# What a nanobody needs to hold a chagasin-domain protein

The target is a proteinase inhibitor I42 chagasin domain-containing protein from Erwiniaceae, and the binder is a nanobody. Residues are numbered sequentially along each chain as shown.

Target sequence: MNVIKTGLSLLLMAVIPPSFAAEKTKLPAQATAKVNAQFEVKLPSNPTTGYNWIVRQLPEQVALTGMDYAQSPDCKAGMVGCGGTTTLRFKALKAGTGKLIVQYARPWDALTNEAATINIHVAE

Starting nanobody: EVQLQASGGGLVQPGGSLRLSCAASGITVGSYMMSWYRQAPGKQREVVATIVPGGSTDYQDSVEGRFTISRDMAKNTVYLQMNSLKPEDTAVYFCNAKKFGPSFDDYWGQGTQVTVSS

Folding the sequences together gives this model.
């Protein structure tokens, strides 16, 4: 009597390699607010490289009231390459739609056409 | 499609070693800031180790001297060699790839569990 182990059922469960799509983060394409409201636009940023967000065009519907950087809370302070977020702060002034144009660049370099447009909609 | 596939987790005794692997496709690891993060139950996620495109590395204080991040350009894979493991290293470990301009990429892989228990 032999051991009939011709069936290796476990082998097949062929470990389907887990199909893991990495999640991509996009720059915001739009922001909305009501007249007289404060609101923010958050942009990924790593100023240790000399790069900063430059506001190229501010639409008449808003006032820029502040801009600040915060390192990601996941990081050790000063950790190379960790980065964070630049927050643009606004006050909505009047209803309408306008374009906020921002560029991630070093301020001493010549500016290029590589700017991002964020559509701002202010509702009554 | 970008994929970051983390593997190599498991159960190990204190003082033991594990090597985590993050196989990337859809990006070139040498062009990205590659990091390992971890999250223990009930705790904030934290960066453990990073390697930048130029090859410089940095580590969380609690793992420096025990953990080593490296990459293999030919296999497009990032590693975390973890030596002298402690129960406090128990966590889910995540691979991350970031780029800041001209594109803004922030890709995450799924986690792999590391458990250090006597």
């Amino acid at each position: 009597m032999n051991v009939i182990k011709t069936g290796l059922s476990l082998l097949l469960m062929a470990v389907i390699p887990p199909s893991f799509a990495a999640e991509k983060t996009k720059l915001p394409a739009q922001a909305t607010a009501k007249v007289n409201a404060q609101f923010e636009v958050k942009l990924p940023s790593n100023p240790t490289t000399g790069y900063n967000w430059i506001v190229r065009q501010l639409p008449e519907q808003v006032a820029l009231t502040g801009m600040d950087y915060a390192q990601s809370p996941d990081c050790k302070a000063g950790m190379v390459g960790c980065g964070g977020t630049t927050t643009l702060r606004f006050k909505a002034l009047k209803a309408g739609t306008g374009k906020l144009i921002v560029q991630y660049a070093r301020p001493w370099d010549a500016l290029t056409n590589e700017a991002a447009t964020i559509n701002i909609h202010v509702a009554e | 499609e970008v994929q970051l596939q983390a593997s190599g987790g498991g159960l190990v005794q204190p003082g033991g070693s594990l090597r985590l692997s993050c196989a990337a496709s859809g990006i070139t690891v040498g062009s990205y800031m590659m990091s390992w993060y971890r999250q223990a139950p009930g705790k904030q996620r934290e960066v453990v180790a990073t390697i930048v495109p130029g090859g410089s590395t940095d580590y969380q204080d609690s793992v420096e001297g025990r953990f080593t991040i490296s990459r293999d350009m030919a296999k497009n894979t990032v590693y975390l060699q973890m030596n002298s493991l402690k129960p406090e290293d128990t966590a889910v470990y995540f691979c991350n790839a970031k780029k800041f301009g001209p594109s803004f990429d922030d890709y995450w892989g799924q986690g792999t569990q590391v458990t250090v228990s006597s």

All structures and outcomes described here are computed predictions, not measurements.

## 1. Phe100 to Pro and Phe104 to Gly

What happens when two aromatic residues in the nanobody's third binding loop, CDR3, are replaced together, Phe100 to Pro and Phe104 to Gly? The design comes out behind in the prediction, so the starting nanobody remains the parent sequence. There, Phe100 lies against the target's Pro44, Ser45, Asn46 and Tyr104, while Phe104 covers Leu27, Pro44, Trp53 and Tyr104. The replacements are not placed reliably enough to read their contacts. A likely reason for the drop is the loss of two large nonpolar rings, though the pair cannot show which loss matters more.

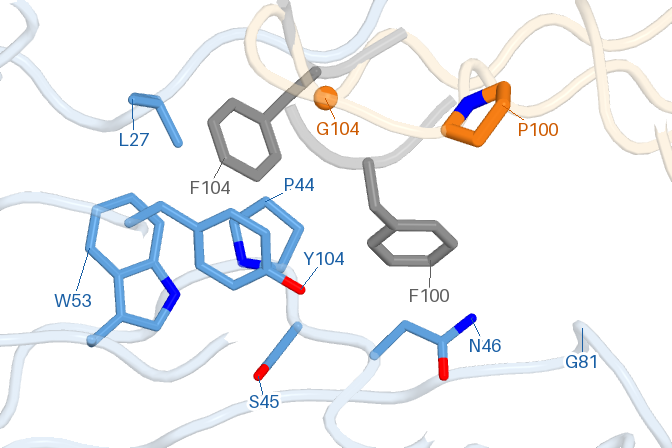
Phe100 to Pro and Phe104 to Gly, with the variant laid onto the earlier design's pose; the old side chains are gray, the new ones orange, and the target's residues, including Pro44, Trp53 and Tyr104, blue. These views use one predicted model apiece and draw its polar contacts as dashes; the text follows the consensus of the predictions, so the two can differ.

## 2. Gly101 to Tyr and Tyr107 to Ser

Can CDR3 gain a ring at one position and give one up at another, with Gly101 to Tyr and Tyr107 to Ser? In the prediction this design also comes out behind, and the parent sequence is unchanged. Gly101 only grazes the target's Tyr104, whereas Tyr107 rests on Ala22 and Lys24. Neither new side chain has a dependable modelled position. Serine is probably too small to replace the surface that tyrosine covers, but the mutation at 101 may contribute as well.

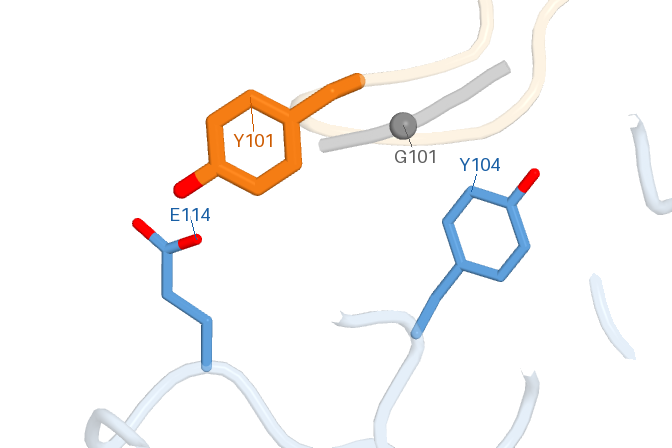
Gly101 to Tyr, with the variant laid onto the earlier design's pose, shown with target residues Tyr104 and Glu114.

## 3. Asp58 to Trp and Tyr59 to Ser

Does the second binding loop, CDR2, prefer a large ring to a small acid, as in Asp58 to Trp with Tyr59 to Ser? The prediction puts this design level with the parent sequence, which is kept. Asp58 starts out against the target's Met79, with its side chain hydrogen-bonded to the backbone of Val80. Trp58 gives up that bond and lies across Lys76 and Met79. Tyr59 grazes Met79; Ser59 has no lasting contact.

Farther away, the nanobody's Arg45 loses its salt bridge with Asp74, and Val47 loses its backbone hydrogen bonds with Asp74 and its packing against Met79. Pro102 gains contact with Tyr51. The broad tryptophan surface may compensate for some of these losses.

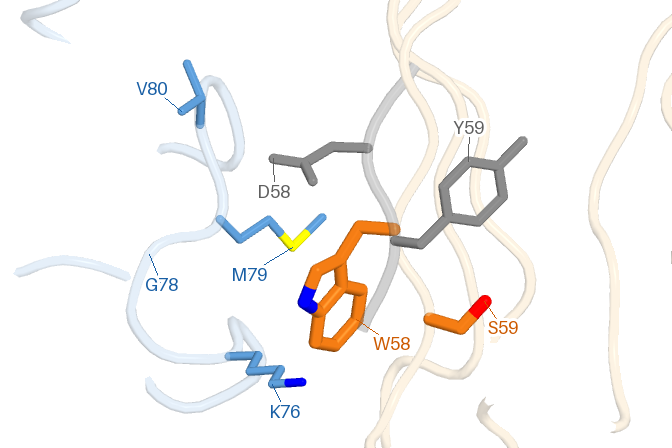
Asp58 to Trp and Tyr59 to Ser, near target residues Lys76, Gly78, Met79 and Val80.

## 4. Gly101 to Ile and Phe104 to Leu

Is any nonpolar side chain enough at CDR3 position 104, if Phe104 to Leu is combined with Gly101 to Ile? This design comes out behind in the prediction, and the parent sequence stays in place. Phe104 sits among the target's Leu27, Pro44, Trp53 and Tyr104, while Gly101 merely brushes Tyr104. The model gives no trustworthy placement for either replacement. Leucine is still nonpolar but has no aromatic ring, which may make it a poorer match for this partly aromatic patch. The isoleucine at 101 could also be responsible.

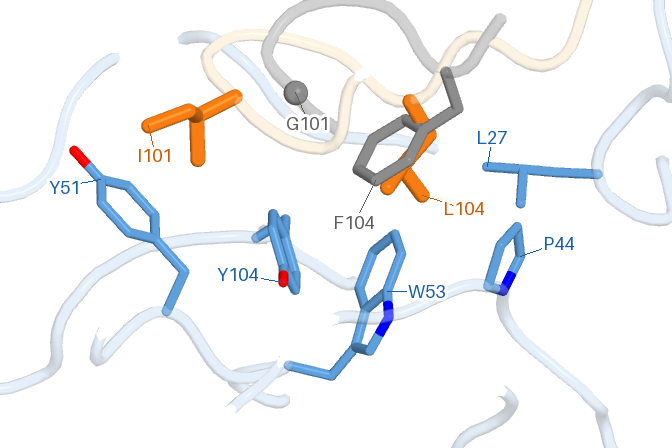
Gly101 to Ile and Phe104 to Leu, with target residues including Leu27, Pro44, Trp53 and Tyr104.

## 5. Asp105 to Glu and Asp106 to Glu

What does one extra carbon do in each of two neighboring CDR3 acids, Asp105 to Glu and Asp106 to Glu? The design comes out ahead in the prediction and becomes the new parent sequence. Yet Asp105 loses a salt bridge with the target's Lys24, and Glu105 only skims Thr25. Position 106 keeps light contact with Glu23 and Lys24 but no longer touches Thr25.

Elsewhere, the nanobody's Thr50 reaches Cys82, Asp58 gains a side-chain hydrogen bond to the backbone of Gly81, and Pro102 meets Ala116. Val2 loses its packing against Ala22. The mutations preserve negative charge, but the contacts at the two sites do not explain the gain.

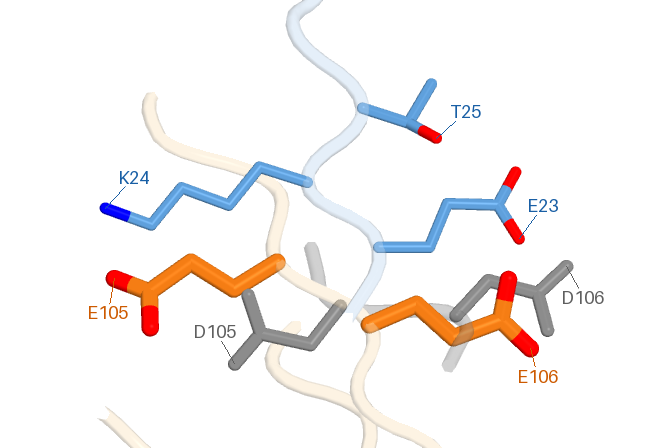
Asp105 to Glu and Asp106 to Glu, beside target residues Glu23, Lys24 and Thr25.

## 6. Asp58 to Gln and Tyr59 to His

Must the CDR2 side chain at 58 be charged, or will Asp58 to Gln do, here alongside Tyr59 to His? The prediction shows no real difference, so the parent sequence carries on. Gln58 keeps the side-chain hydrogen bonds to the backbone of the target's Val80 and Gly81, but loses the packing against Met79. His59 lightly touches Gly78 and Met79, where Tyr59 touches only Met79. Glutamine is polar enough to preserve the hydrogen bonding, which may help explain the level result.

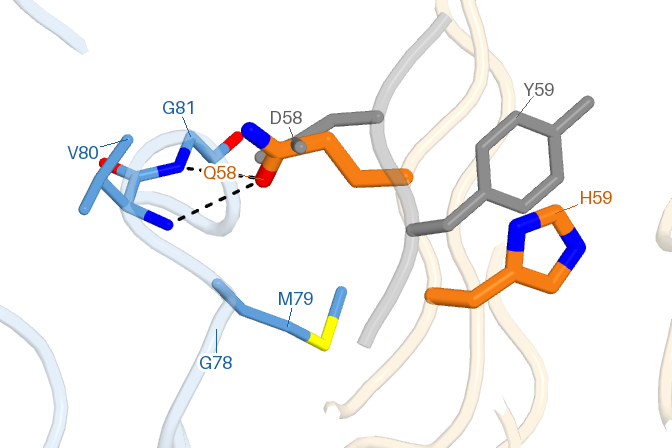
Asp58 to Gln and Tyr59 to His, near target residues Gly78, Met79, Val80 and Gly81.

## 7. Val52 to Thr

How much can one small change in polarity matter in CDR2, where Val52 to Thr is the only mutation? The design comes out behind in the prediction, leaving the parent sequence as it was. Val52 sits against the target's Thr49, but Thr52 makes no lasting contact. The nanobody's Pro102 also loses its contact with Ala116. Threonine is close to valine in size but more polar, so it may be less suited to this packing role. With no second mutation, the predicted drop belongs to this substitution.

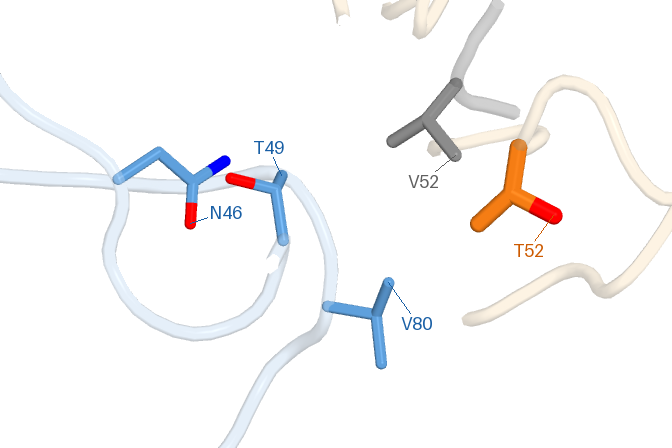
Val52 to Thr, near target residues Asn46, Thr49 and Val80.

## 8. Phe104 to Leu and Tyr107 to Asp

Could an acid near the target's Lys24 make up for a lost ring, with Tyr107 to Asp joined to Phe104 to Leu? In the prediction the design comes out far behind, and the parent sequence is retained. In that parent, Phe104 lies on the target's Thr25 and Pro44, and Tyr107 covers Ala22 and Lys24. The new side chains cannot be placed with confidence, so no salt bridge to Lys24 can be claimed. Losing two aromatic surfaces is a plausible cause, but their separate effects remain unknown.

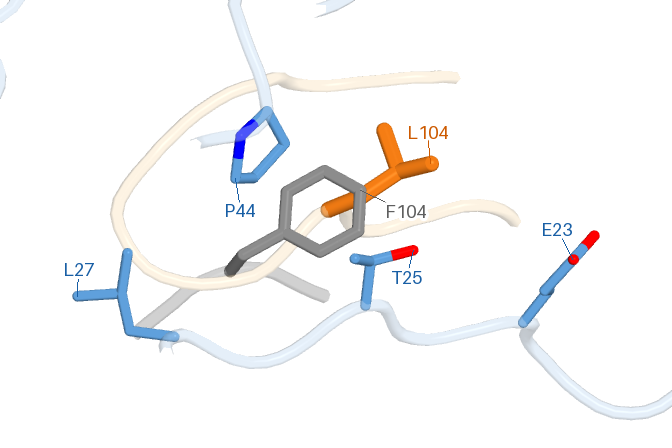
Phe104 to Leu, with target residues Glu23, Thr25, Leu27 and Pro44.

## 9. Met33 to Phe and Phe100 to Glu

What if a ring enters the first binding loop, CDR1, while one leaves CDR3, through Met33 to Phe and Phe100 to Glu? This design comes out ahead in the prediction and is the parent sequence from here on. The whole pose shifts. Met33 contacts the target's Cys82; Phe33 instead meets Thr49 and Gly81. Phe100 leaves its patch of Pro44, Ser45, Asn46 and Tyr104, and Glu100 rests on Thr49 and forms a salt bridge with Arg106.

At the nanobody's front edge, Val2 and Leu4 now pack against Ala22, and Leu4 forms backbone hydrogen bonds with Phe20. In exchange, Val47 loses packing on Asp74, Thr50 loses Cys82, and Asp58 loses its bond to Val80. The opposite charges of Glu100 and Arg106 may help, but the gain cannot be assigned to either mutation.

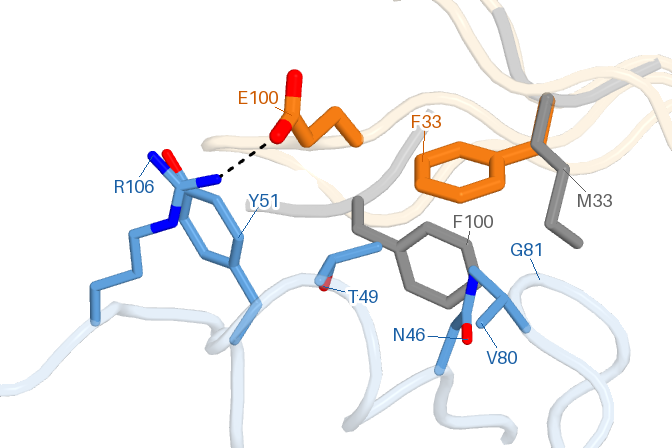
Met33 to Phe and Phe100 to Glu, with the old binder laid onto the new pose, near target residues including Thr49, Gly81 and Arg106.

## 10. Phe33 to Trp and Tyr107 to His

If phenylalanine sits at CDR1 position 33, does a larger ring work too, as in Phe33 to Trp with Tyr107 to His? The design comes out far behind in the prediction, so the parent sequence keeps Phe33 and Tyr107. These contact the target's Thr49 and Gly81, and Ala22 and Lys24, respectively. The model is unsure where the replacements sit. Tryptophan may be too bulky for the space at 33, but the accompanying histidine prevents a firm conclusion.

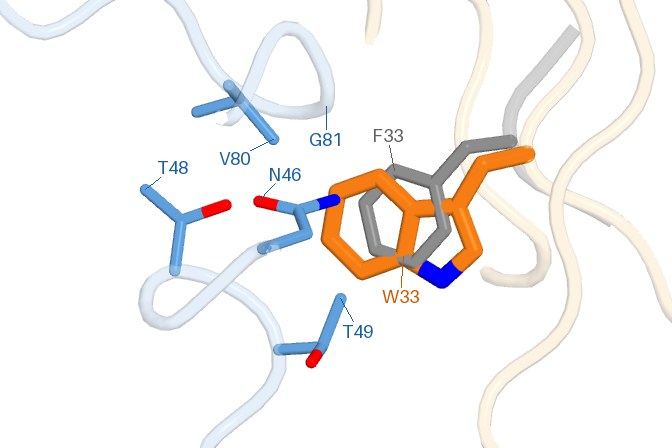
Phe33 to Trp, near target residues including Thr49, Val80 and Gly81.

## 11. Glu100 to Phe and Phe104 to Tyr

Can phenylalanine return to CDR3 position 100 in the shifted pose, with Glu100 to Phe and Phe104 to Tyr? It comes out far behind in the prediction, and the parent sequence does not change. Glu100 contacts the target's Thr49 and pairs with Arg106; Phe104 covers Pro44, Ser45, Trp53 and Tyr104. The new contacts are too uncertain to describe. One possible reason is that Phe100 offers no polar group beside Thr49 and Arg106, although the added hydroxyl at 104 may also be costly.

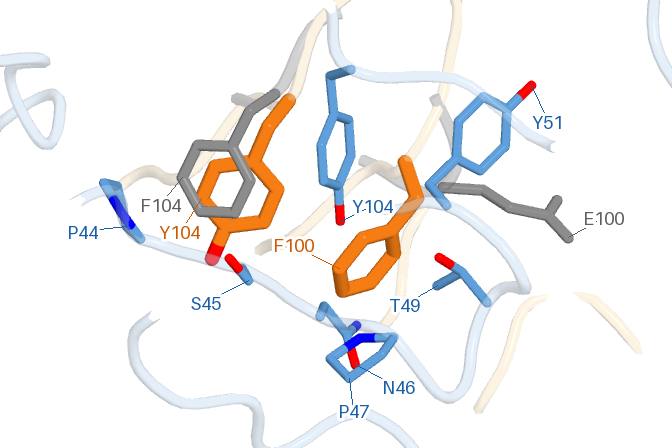
Glu100 to Phe and Phe104 to Tyr, with the variant laid onto the earlier design's pose, near target residues including Pro44, Thr49, Tyr51 and Tyr104.

## 12. Glu100 to Phe and Phe104 to Gly

What if the same Glu100 to Phe mutation is paired with Phe104 to Gly instead? The result is again far behind in the prediction, and the parent sequence stands. Glycine has no side chain to cover the target's Pro44, Ser45, Trp53 and Tyr104, which probably contributes. Once more, neither replacement has a reliable modelled placement. Because position 100 changes too, this design does not isolate the value of Phe104.

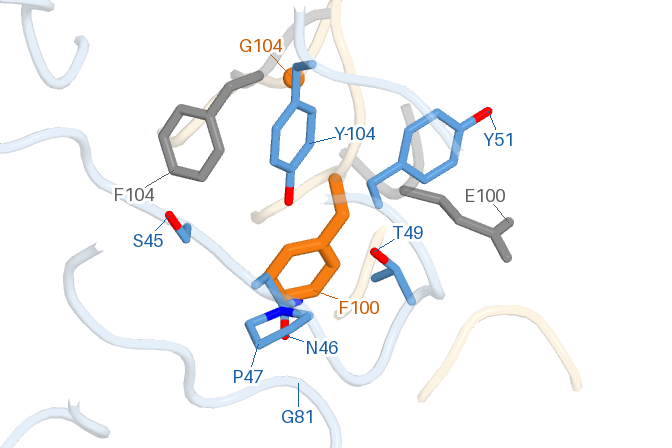
Glu100 to Phe and Phe104 to Gly, with the variant laid onto the earlier design's pose, near target residues including Ser45, Thr49 and Tyr104.

## 13. Lys99 to Ser

Does a long, charged CDR3 side chain with no lasting target contact matter, when Lys99 to Ser is the only mutation? This design comes out ahead in the prediction and becomes the parent sequence. Ser99 lightly touches the target's Asn46 and Thr49, and the nanobody's Ser103 gains a hydrogen bond to Glu114. The smaller, uncharged side chain may fit more easily beside the target. Its own contacts are slight, however, and do not fully account for the gain.

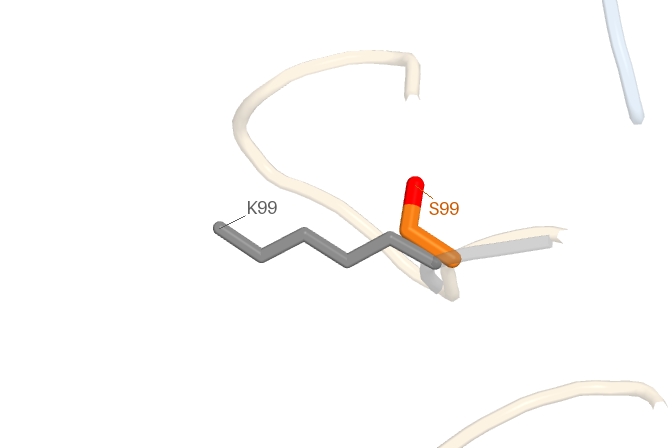
Lys99 to Ser, with no target residue close enough to be drawn.

## 14. Phe104 to Ile and Tyr107 to His

Can CDR3 keep its contacts with different side chains, Phe104 to Ile and Tyr107 to His? The design comes out far behind in the prediction, so the parent sequence remains. Locally, little seems lost: Ile104 contacts the target's Pro44, Trp53 and Tyr104, where Phe104 meets Pro44, Ser45 and Tyr104. His107 still covers Ala22 and Lys24. Glu100 even regains a salt bridge with Arg106.

The losses lie in the framework. Gln3 no longer packs against Phe20, Leu4 loses its backbone hydrogen bonds with Phe20, and Tyr37 leaves Cys82. Those losses may contribute, but the contacts at the mutated positions do not explain so large a drop.

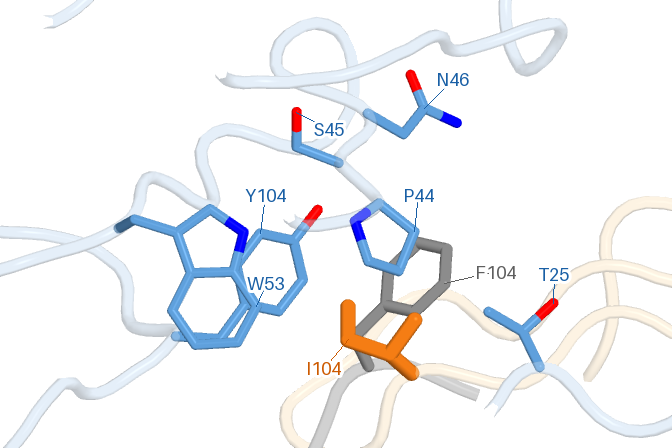
Phe104 to Ile, near target residues including Pro44, Ser45, Trp53 and Tyr104.

## 15. Lys98 to Gly and Glu100 to Gln

Can CDR3 shed two charges at once, through Lys98 to Gly and Glu100 to Gln? Yes: the design comes out ahead in the prediction and is the new parent sequence. Lys98 gives up packing against the target's Cys82 and a side-chain hydrogen bond to its backbone, while Gly98 has no lasting contact. Glu100 rests on Thr49; at Gln100, the nanobody's backbone hydrogen-bonds to Thr49.

Around them, Asp58 exchanges a salt bridge with Lys76 for a side-chain hydrogen bond to the backbone of Val80. Gln60 reaches Lys76 and Phe104 reaches Thr25, while Tyr59 and Asp61 lose their polar links to Lys76. This mixture of gains and losses does not clearly explain the improvement.

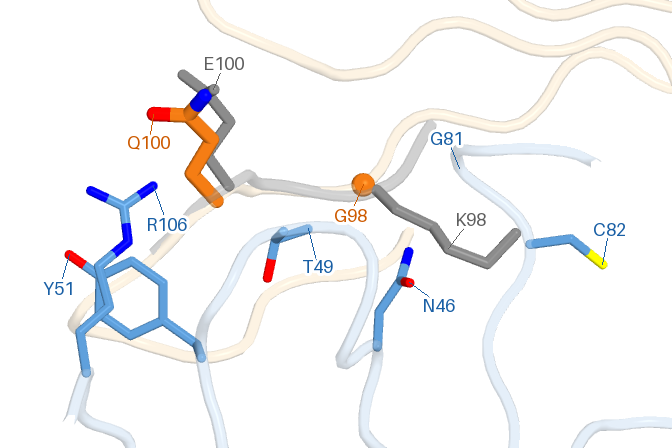
Lys98 to Gly and Glu100 to Gln, near target residues including Thr49, Gly81, Cys82 and Arg106.

## 16. Asp58 to Asn and Gly101 to Asn

What follows from placing asparagine in both CDR2 and CDR3, with Asp58 to Asn and Gly101 to Asn? The design comes out far behind in the prediction, and the parent sequence is kept. Asp58 packs against the target's Met79 and hydrogen-bonds through its side chain to the backbone of Val80. Gly101 lightly touches Tyr51 and Tyr104. Neither asparagine is confidently placed. Extra bulk at 101 may be part of the problem, but the two mutations are not separated.

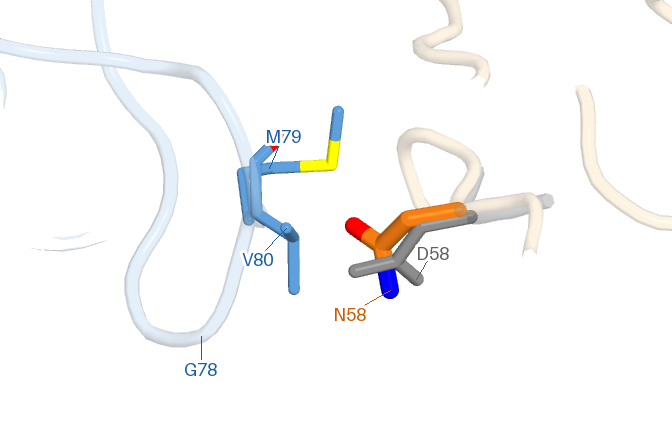
Asp58 to Asn, near target residues Gly78, Met79 and Val80.

## 17. Gln100 to His and Gly101 to Tyr

Do more rings at the tip of CDR3 help, with Gln100 to His and Gly101 to Tyr? The design comes out far behind in the prediction, and the parent sequence is unchanged. His100 actually gathers contacts, packing against the target's Asn46, Thr49, Tyr51 and Tyr104 and hydrogen-bonding to Thr49. Tyr101 only skims Tyr51.

Val52 also reaches Val80, and Asp61 forms a salt bridge with Lys76. But Phe33 leaves Gly81, Tyr37 stops packing on Asp74, and Gln44 loses its hydrogen bond to Asp74. The added bulk may fill one area at the expense of others.

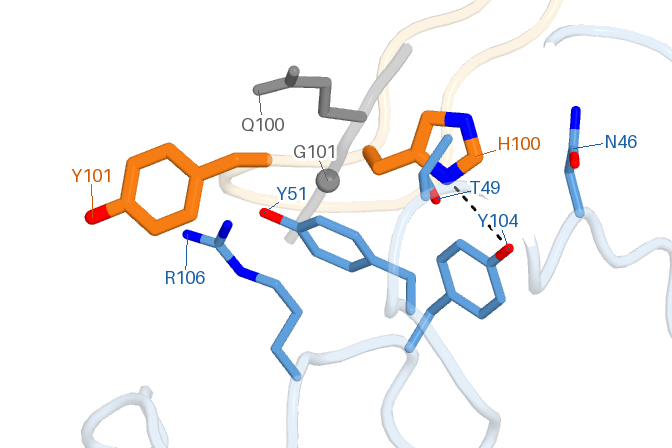
Gln100 to His and Gly101 to Tyr, near target residues including Asn46, Thr49, Tyr51 and Tyr104.

## The best design

The overall best is the design formed by Lys98 to Gly and Glu100 to Gln. Compared with the starting nanobody, it carries Phe33, Gly98, Ser99, Gln100, Glu105 and Glu106, and it comes out far ahead in the prediction.

Final nanobody: EVQLQASGGGLVQPGGSLRLSCAASGITVGSYFMSWYRQAPGKQREVVATIVPGGSTDYQDSVEGRFTISRDMAKNTVYLQMNSLKPEDTAVYFCNAGSQGPSFEEYWGQGTQVTVSS

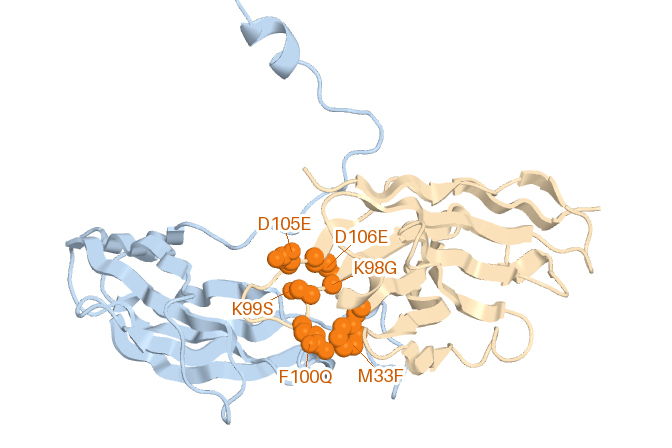
The whole final complex, with the target pale blue, the binder pale orange, and the side chains that differ from the start shown as orange spheres.

## What this target wants from a binder

The predictions favor an aromatic anchor at binder position 104, facing the target's Thr25, Pro44, Ser45, Trp53 and Tyr104. Phenylalanine is the choice to keep: glycine, leucine, isoleucine and tyrosine all appear in designs that fall behind, though always with a second mutation. Tyr107, over Ala22 and Lys24, also looks worth keeping, with the same caution about serine, aspartate and histidine.

Near Thr49, the clearest lesson is to keep a nonpolar valine at 52, since threonine alone lowers the prediction. Phe33 belongs to a favored combination, while tryptophan there appears only in a design that falls far behind. At 100, glutamate and then glutamine accompany gains; returning to phenylalanine or adding histidine accompanies large losses. Small residues suit 98 and 99, with serine at 99 supported on its own. Gly101 is best left alone, because tyrosine, isoleucine and asparagine all occur in designs that fall behind.

Position 58 is more forgiving: tryptophan and glutamine hold level alongside changes at 59, but asparagine occurs in a much weaker predicted design. Glutamates at 105 and 106 are favored as a pair, for reasons the contacts leave open.

The framework deserves protection too. In the final model, Arg45 pairs with the target's Asp74, Glu46 pairs with Lys76, and Leu4 forms backbone hydrogen bonds with Phe20. What to avoid is judging a mutation by its local contacts alone: a side chain can gain contacts while the design as a whole falls behind in the prediction.